Antibody variants against the lactose-specific EIIA component of Staphylococcus aureus

Target, the PTS system lactose-specific EIIA component: MNREEVQLLGFEIVAFAGDARSKFLEALTAAQAGDFAKADALIEEGNNCIAEAHRAQTSLLAKEAQGDDIAYSVTMMHGQDHLMTTILLKDLMKHLLEFYKRG

Starting antibody Fv: VH: EVQLVQSGAEVKKPGASVKVSCKASGYTYTKLEMHWVRQAPGQGLEWIGYILPTLDLTTYARKFQGRVTMTADTSTSTVYMELSSLRSEDTAVYYCARTGPSLGLYIDYWGQGTLVTVSS VL: DVQVTQSPSSLSASVGDRVTITCRSSQSVKHTGFITTLSWYLHKPGKAPQLLIYEASKRASGVPDRFSGSGSGTDFTLTISSLQPEDFATYYCQQTNGATDTFGQGTKVEIK

Modelled complex:
């Protein structure tokens, strides 16, 4: 994959990871207001966005494993950090919702 | 050698739930998507959803949202699909299936199938 | 959800015939990492489905050369250049919208 292709994949990952993050943060706002049904729906939407970002990352890893040369791209590195931090937020969502349910 | 071994046939009444298991061997099952697909008698294949165990990530077809739950047990390399509020039209053979490690977006191995019969 | 429609629903053919099956998606098939997420499966009664074609046009390992796939956007084709006795089965296309997947309704290929 050349640099332009890797950059476009990086933009895709940034976009979907960003969308997931926005859905998770909106879910926390809904939970704070006591609307846990809305929070659960927003988490599901966020999970779908994570699935899209992760499938994009998986396709890159598969091409590398097949012996393709993968061009370096700062945009791809940025996409990876967005995806990783958003996955961390996803892992925390269950615990954060439980906190709001107590309060 | 990749193998997906599913639990045995089930007979259920309408309104009950069923939980089908799929034991994976021959690969690192937690890093690949495990899909569930069913085929009702005389019908085509119908995608239900998948779980990615390493992320505890599930996605479900809209038709099954709210009725299906997929879970993974890492200690036994087993994925479960639970379908609730069963109706007669849920009678089908249920397959677990994994995506391939290359390119990760298509199913390359299927379990043997589990017949679930819903009858009054 | 994306709808995927196959044509024809069934066909009758003889050994040696060229068979063409089409798959149409209600939305353009998503590209993930420049990968067209459209695949073809063969399914025989009493057996698990078998992958034939992935990424619209690539044959899976062990799939004979007589199977080929083509297409882009919303329209895709599976071609069997010379039908063999073991090819009488039901064929399904599958696409993804990035997060969720959809199978076509199937095309039954029967012996004439």
């Amino acid at each position: 994959m050349n640099r332009e292709e890797v950059q476009l994949l990086g933009f895709e990952i940034v976009a979907f990871a960003g969308d997931a993050r926005s859905k998770f943060l909106e879910a926390l706002t809904a939970a704070q207001a006591g609307d846990f049904a809305k929070a659960d729906a927003l988490i599901e939407e966020g999970n779908n966005c994570i699935a899209e970002a992760h499938r994009a990352q998986t396709s890159l890893l598969a091409k590398e494993a097949q012996g393709d040369d993968i061009a370096y791209s700062v945009t791809m590195m940025h996409g990876q950090d967005h995806l990783m931090t958003t996955i961390l937020l996803k892992d925390l969502m269950k615990h954060l919702l439980e906190f709001y349910k107590r309060g | 050698e990749v193998q997906l071994v599913q639990s045995g046939a089930e007979v259920k009444k309408p309104g009950a739930s069923v939980k089908v298991s799929c034991k994976a061997s021959g690969y690192t099952y937690t890093k690949l998507e495990m899909h569930w697909v069913r085929q009702a008698p005389g019908q085509g294949l119908e995608w239900i959803g998948y779980i990615l165990p390493t992320l505890d990530l599930t996605t479900y077809a809209r038709k099954f949202q709210g009725r299906v739950t997929m879970t993974a047990d890492t200690s036994t390399s087993t994925v479960y699909m639970e379908l609730s509020s069963l109706r007669s039209e849920d009678t089908a053979v249920y397959y677990c299936a994994r995506t391939g490690p290359s390119l990760g977006l298509y199913i390359d191995y299927w379990g043997q199938g589990t017949l679930v019969t819903v009858s009054s | 959800d994306v709808q995927v429609t196959q044509s024809p629903s069934s066909l009758s053919a003889s050994v040696g015939d060229r068979v063409t099956i089409t798959c149409r998606s209600s939305q353009s098939v998503k590209h993930t990492g420049f990968i067209t997420t459209l695949s073809w499966y063969l399914h025989k009664p009493g057996k698990a489905p078998q992958l034939l074609i992935y990424e619209a046009s690539k044959r899976a390992s062990g799939v004979p050369d007589r199977f080929s796939g083509s297409g882009s956007g919303t329209d895709f084709t599976l071609t069997i250049s010379s039908l063999q006795p073991e090819d009488f089965a039901t064929y399904y296309c599958q696409q993804t919208n990035g997060a969720t997947d959809t199978f076509g309704q199937g095309t039954k290929v029967e012996i004439k």

The site was a largely helical surface centred on target R55, which formed salt bridges with heavy E33 and light D101, lay against heavy Y50 and L105, and hydrogen-bonded to the backbone of light G98. Heavy CDR2 covered a patch including target I50, H54 and K90, while light CDR1 reached the target's N-terminus. Residues are numbered sequentially along each chain. All structures and binding effects here were inferred by computation, not observed.

Trial 1 made the swap heavy S102I in CDR3, where the serine grazed target A62. Predicted affinity was essentially unchanged, and the starting design remained the parent sequence. The isoleucine rested against target A65, but this small nonpolar contact apparently added little.

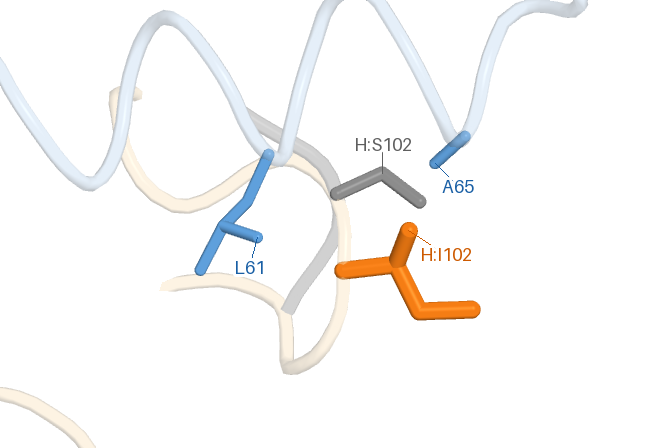
Heavy S102I near target L61 and A65, with the old binder laid onto the new pose, the old side chain gray, the new one orange and target residues blue. In every panel, a dashed line is a polar contact in that particular model; some don't hold up in repeat predictions, and the text doesn't count them.

Trial 2 combined heavy E33R, heavy Y50W and light I35R. Both heavy residues had engaged target R55, and the isoleucine had touched target S59 and K63. The set was expected to hurt binding severely and was dropped. No reliable pose emerged. Placing a positive charge against target R55 was a plausible cause, though the other swaps could have contributed.

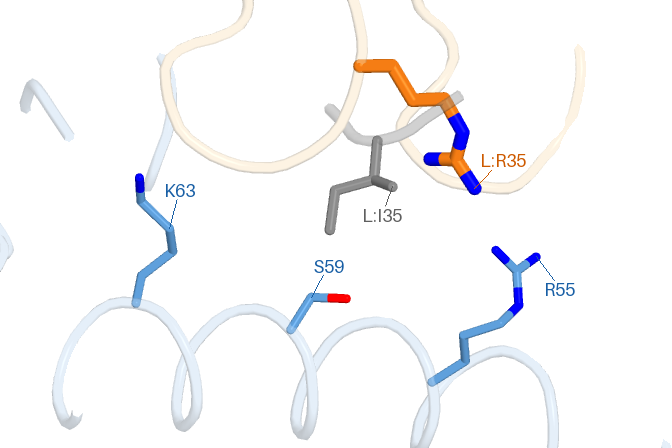
Light I35R with target R55, S59 and K63.

Trial 3 tested heavy L57Y, replacing a CDR2 leucine nestled among target N47, I50, A51 and K90. Predicted affinity was far lower, so the leucine stayed. The complex could not be modelled with confidence, possibly because the larger, rigid ring did not fit the leucine's space.

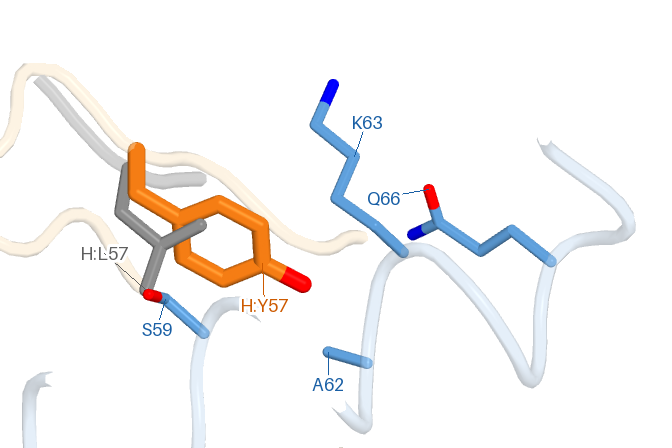
Heavy L57Y with target S59, A62, K63 and Q66, the old binder laid onto the new pose.

Trial 4 introduced heavy L52I at a CDR2 position lying against target H54. The swap was expected to help, and it entered the parent sequence. The isoleucine kept that contact, and heavy Q65 gained a hydrogen bond to target E44. Branching closer to the backbone may have seated the loop better.

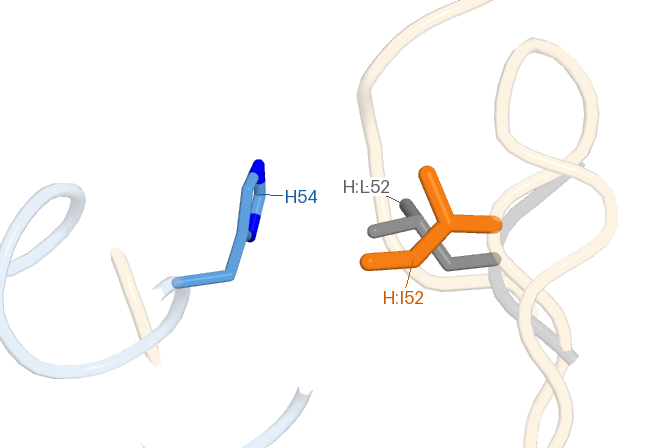
Heavy L52I beside target H54.

Trial 5 paired heavy S102I with light H31L in CDR1. The serine had brushed target A62 and Q66, and the histidine target E52 and A56. Predicted affinity stayed about level, and neither swap was kept. The heavy I102 backbone hydrogen-bonded to target Q66 and light L31 met target R55, but light I35 left target S59, perhaps offsetting the gains.

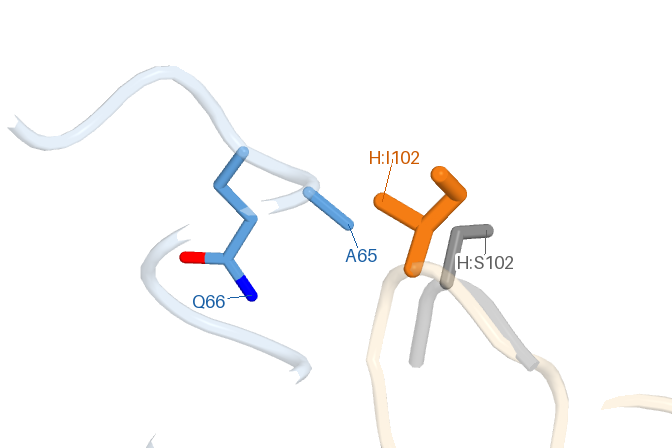
Heavy S102I with target A65 and Q66.

Trial 6 joined the same heavy S102I swap to heavy K31D, at a CDR1 lysine that only skimmed target H54. Little effect on binding was expected, and the parent sequence stood. The aspartate lay against target H54, and the backbone bond to target Q66 reappeared. Heavy L55 lost its own contact with target H54, suggesting that interactions had merely been traded.

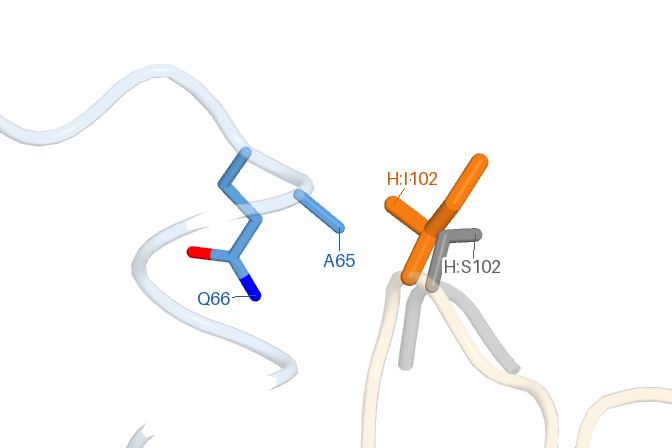
Heavy S102I beside target A65 and Q66.

Trial 7 made heavy E33D and L55I. The glutamate had paired with target R55, while the leucine had touched target H54 and I87 and bonded through its backbone to target K90. Predicted affinity was lower, and the pair was discarded. The isoleucine preserved the leucine's contacts, but the aspartate had no stable partner. It was probably too short to reach the arginine, although neither swap was tested alone.

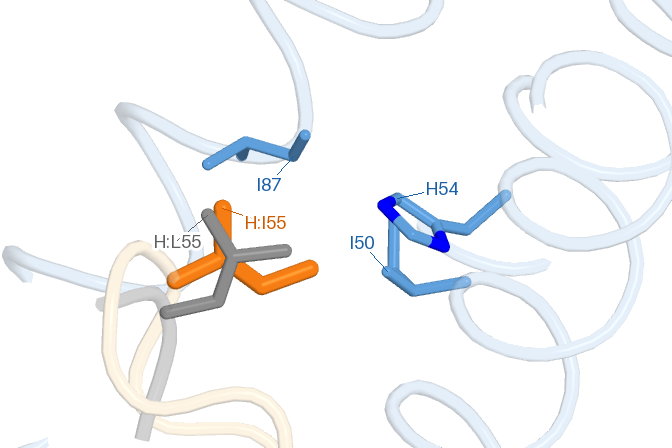
Heavy L55I with target I50, H54 and I87.

Trial 8 tested light T32A in CDR1, where the threonine lay against target E12. The swap was expected to be roughly neutral and was not adopted. The alanine touched target L9 and made a backbone hydrogen bond to target E12. Lost contacts elsewhere, with target I87 and S59, may have cancelled any benefit.

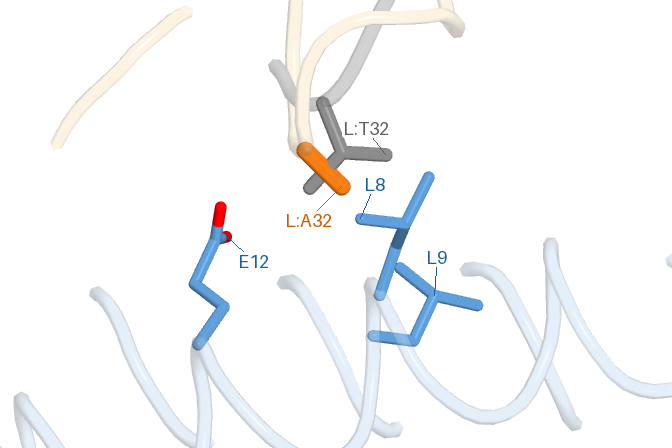
Light T32A with target L8, L9 and E12.

Trial 9 combined heavy Y29F and light T36D, at positions with no persistent target contact. Together they were expected to hurt, so the parent sequence was retained. Neither new residue engaged the target, and contacts elsewhere were both gained and lost. The contacts did not clearly explain the result.

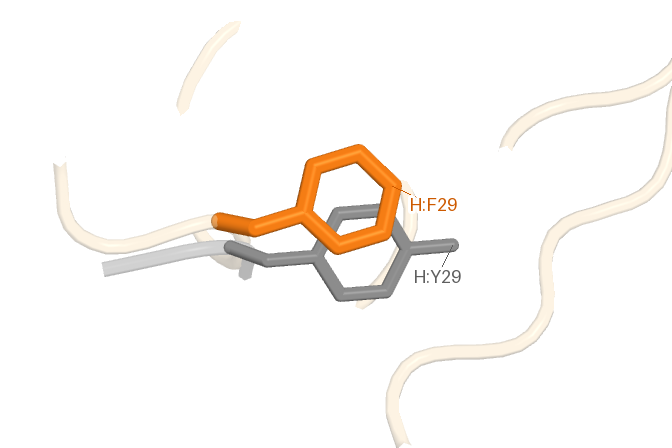
Heavy Y29F, with no target residue close enough to be drawn.

Trial 10 made heavy E33F and light G98N, changing a salt-bridge partner and a backbone partner of target R55. Predicted affinity fell sharply, and both swaps were dropped. The pose was too uncertain to assign contacts. Phenylalanine cannot form a salt bridge, and a side chain in place of glycine may also have strained light CDR3.

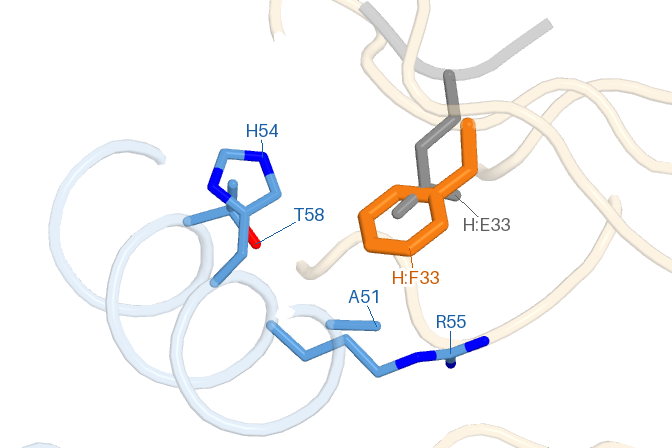
Heavy E33F with target A51, H54, R55 and T58.

Trial 11 paired light K58H with light G98Q. The CDR2 lysine had sat near the similarly charged target K63, and the glycine backbone had bonded to target R55. The variant had lower predicted affinity and was set aside. The histidine made no lasting contact, while the glutamine kept the backbone bond. Losing glycine's flexibility may have outweighed any relief of repulsion, but the two effects were not separated.

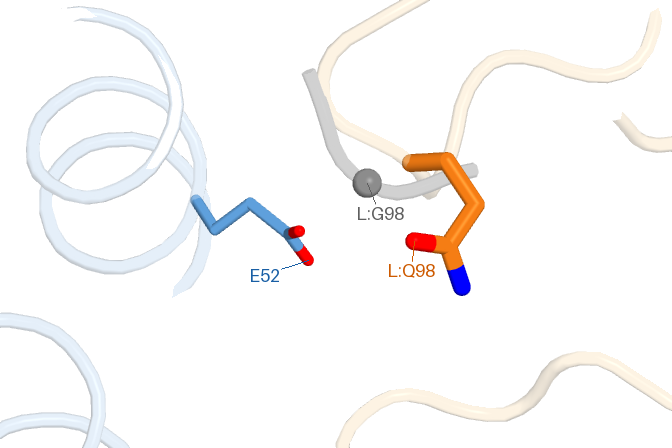
Light G98Q near target E52.

Trial 12 introduced heavy Y50I and S102W. The tyrosine had flanked target R55, and the serine had lightly touched target A62 and Q66. These swaps were expected to hurt greatly and were not kept. The tryptophan reached target A65 and Q66, but the isoleucine scarcely met target R55, and heavy E33 lost its salt bridge. The tyrosine ring may have held the arginine in position for that pairing.

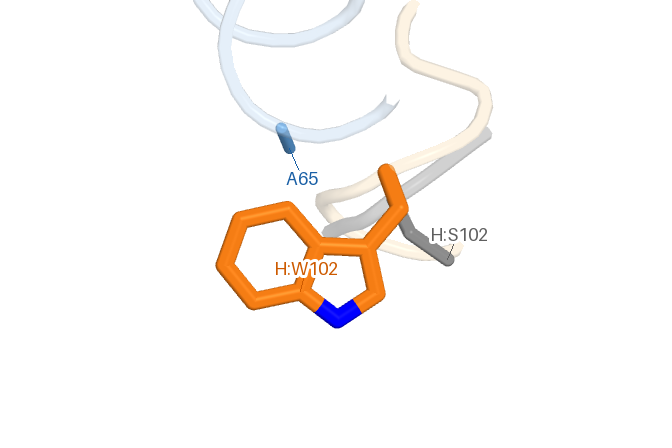
Heavy S102W beside target A65.

Trial 13 combined heavy S102I, at the fringe of target A62 and Q66, with light T32A, where the threonine touched target E12. Predicted affinity was higher, and this variant became the parent sequence. The new residues made backbone hydrogen bonds to target Q66 and E12, respectively, and the alanine also met target L9. Neither swap had been expected to help alone, so small gains in separate loops may have added up.

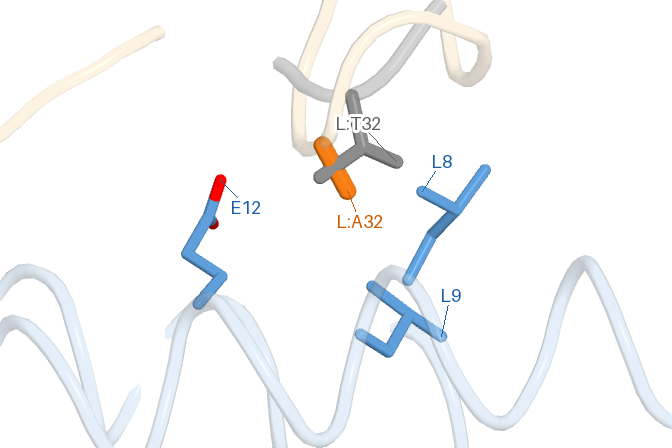
Light T32A beside target L8, L9 and E12.

Trial 14 made heavy Y106F, light H31L and light N97K. Only the histidine had steadily engaged the target, lying against its R55 and A56 and hydrogen-bonding to its E12 and the A56 backbone. The set was expected to help, and all three swaps were carried forward. The leucine kept the packing without the hydrogen bonds, while the two CDR3 residues still lacked stable contacts. Heavy I102 now touched target A65, and light A32 reached target L8. Closer nonpolar packing was a possible reason, but no single swap could be credited.

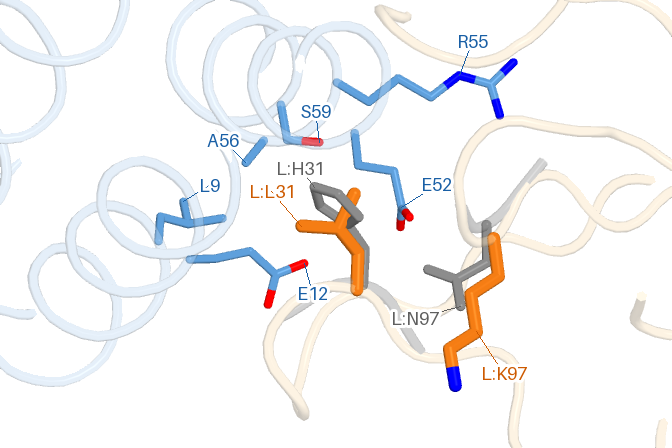
Light H31L and N97K with target L9, E12, E52, R55, A56 and S59.

Trial 15 tested heavy I102E and light A32G. The isoleucine had contacted target A65 and Q66, and the alanine target L8, L9 and E12. Predicted affinity hardly moved, leaving the parent sequence in place. The glutamate kept the isoleucine's contacts, whereas the glycine lost both leucines. The backbone bonds to target Q66 and E12 survived, which may explain the tolerance.

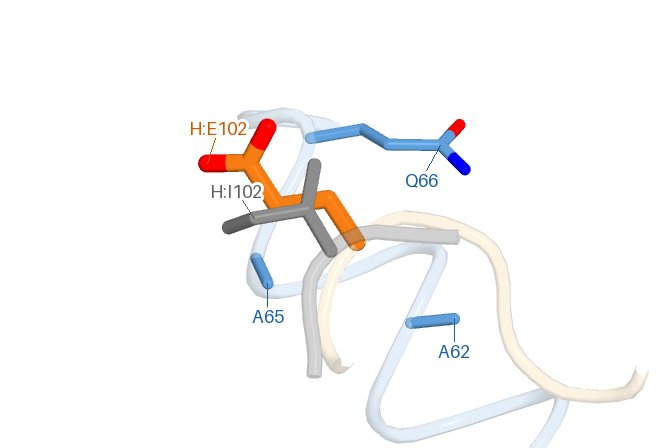
Heavy I102E with target A62, A65 and Q66.

Trial 16 combined heavy Y50E, heavy L55Q and light A99D. The tyrosine had touched target R55, the leucine target H54, I87 and K90, and the alanine target N48. Predicted affinity was much lower, and the set was rejected. The glutamine hydrogen-bonded to target H54 but left target I87, and the aspartate backbone bonded to target E52. The new glutamate found no steady partner, and heavy E33 again lost its salt bridge. As in trial 12, removing the tyrosine may have unsettled target R55.

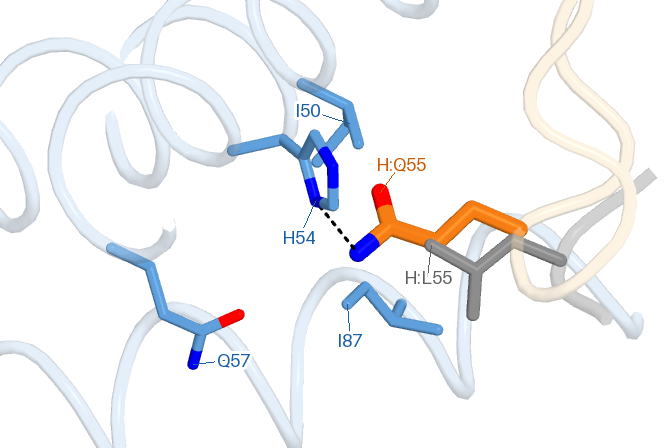
Heavy L55Q with target I50, H54, Q57 and I87.

The best design came from trial 14 and had far higher predicted affinity than the start. It carried heavy L52I, S102I and Y106F with light H31L, T32A and N97K.

Its sequence: VH: EVQLVQSGAEVKKPGASVKVSCKASGYTYTKLEMHWVRQAPGQGLEWIGYIIPTLDLTTYARKFQGRVTMTADTSTSTVYMELSSLRSEDTAVYYCARTGPILGLFIDYWGQGTLVTVSS VL: DVQVTQSPSSLSASVGDRVTITCRSSQSVKLAGFITTLSWYLHKPGKAPQLLIYEASKRASGVPDRFSGSGSGTDFTLTISSLQPEDFATYYCQQTKGATDTFGQGTKVEIK

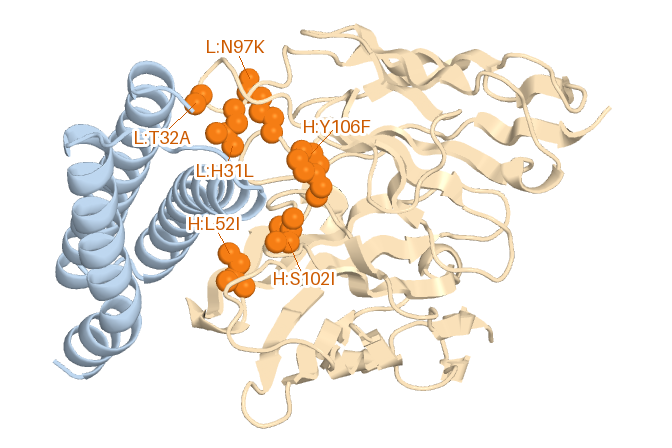
The whole final complex, with the target pale blue, the binder pale orange and side chains that differ from the start as orange spheres.

The predictions favored a binder that enclosed target R55, with acids at heavy E33 and light D101, a tyrosine ring at heavy Y50, leucines at heavy L105 and light L31, and backbone hydrogen bonds from light T96 and G98. Beside this centre, they favored medium-sized aliphatic side chains at heavy I52, L55 and L57 over the patch containing target I50, H54 and I87. Toward the edges, light F34 covered the target's N-terminal residues, and heavy I102 and light A32 were expected to help as a pair, although glutamate and glycine were tolerated there together.

The predictions argued most directly against a bulky tyrosine at heavy position 57. They also disfavored every variant that replaced heavy E33, Y50 or L55 or light G98, even conservatively, though each of those swaps came with others.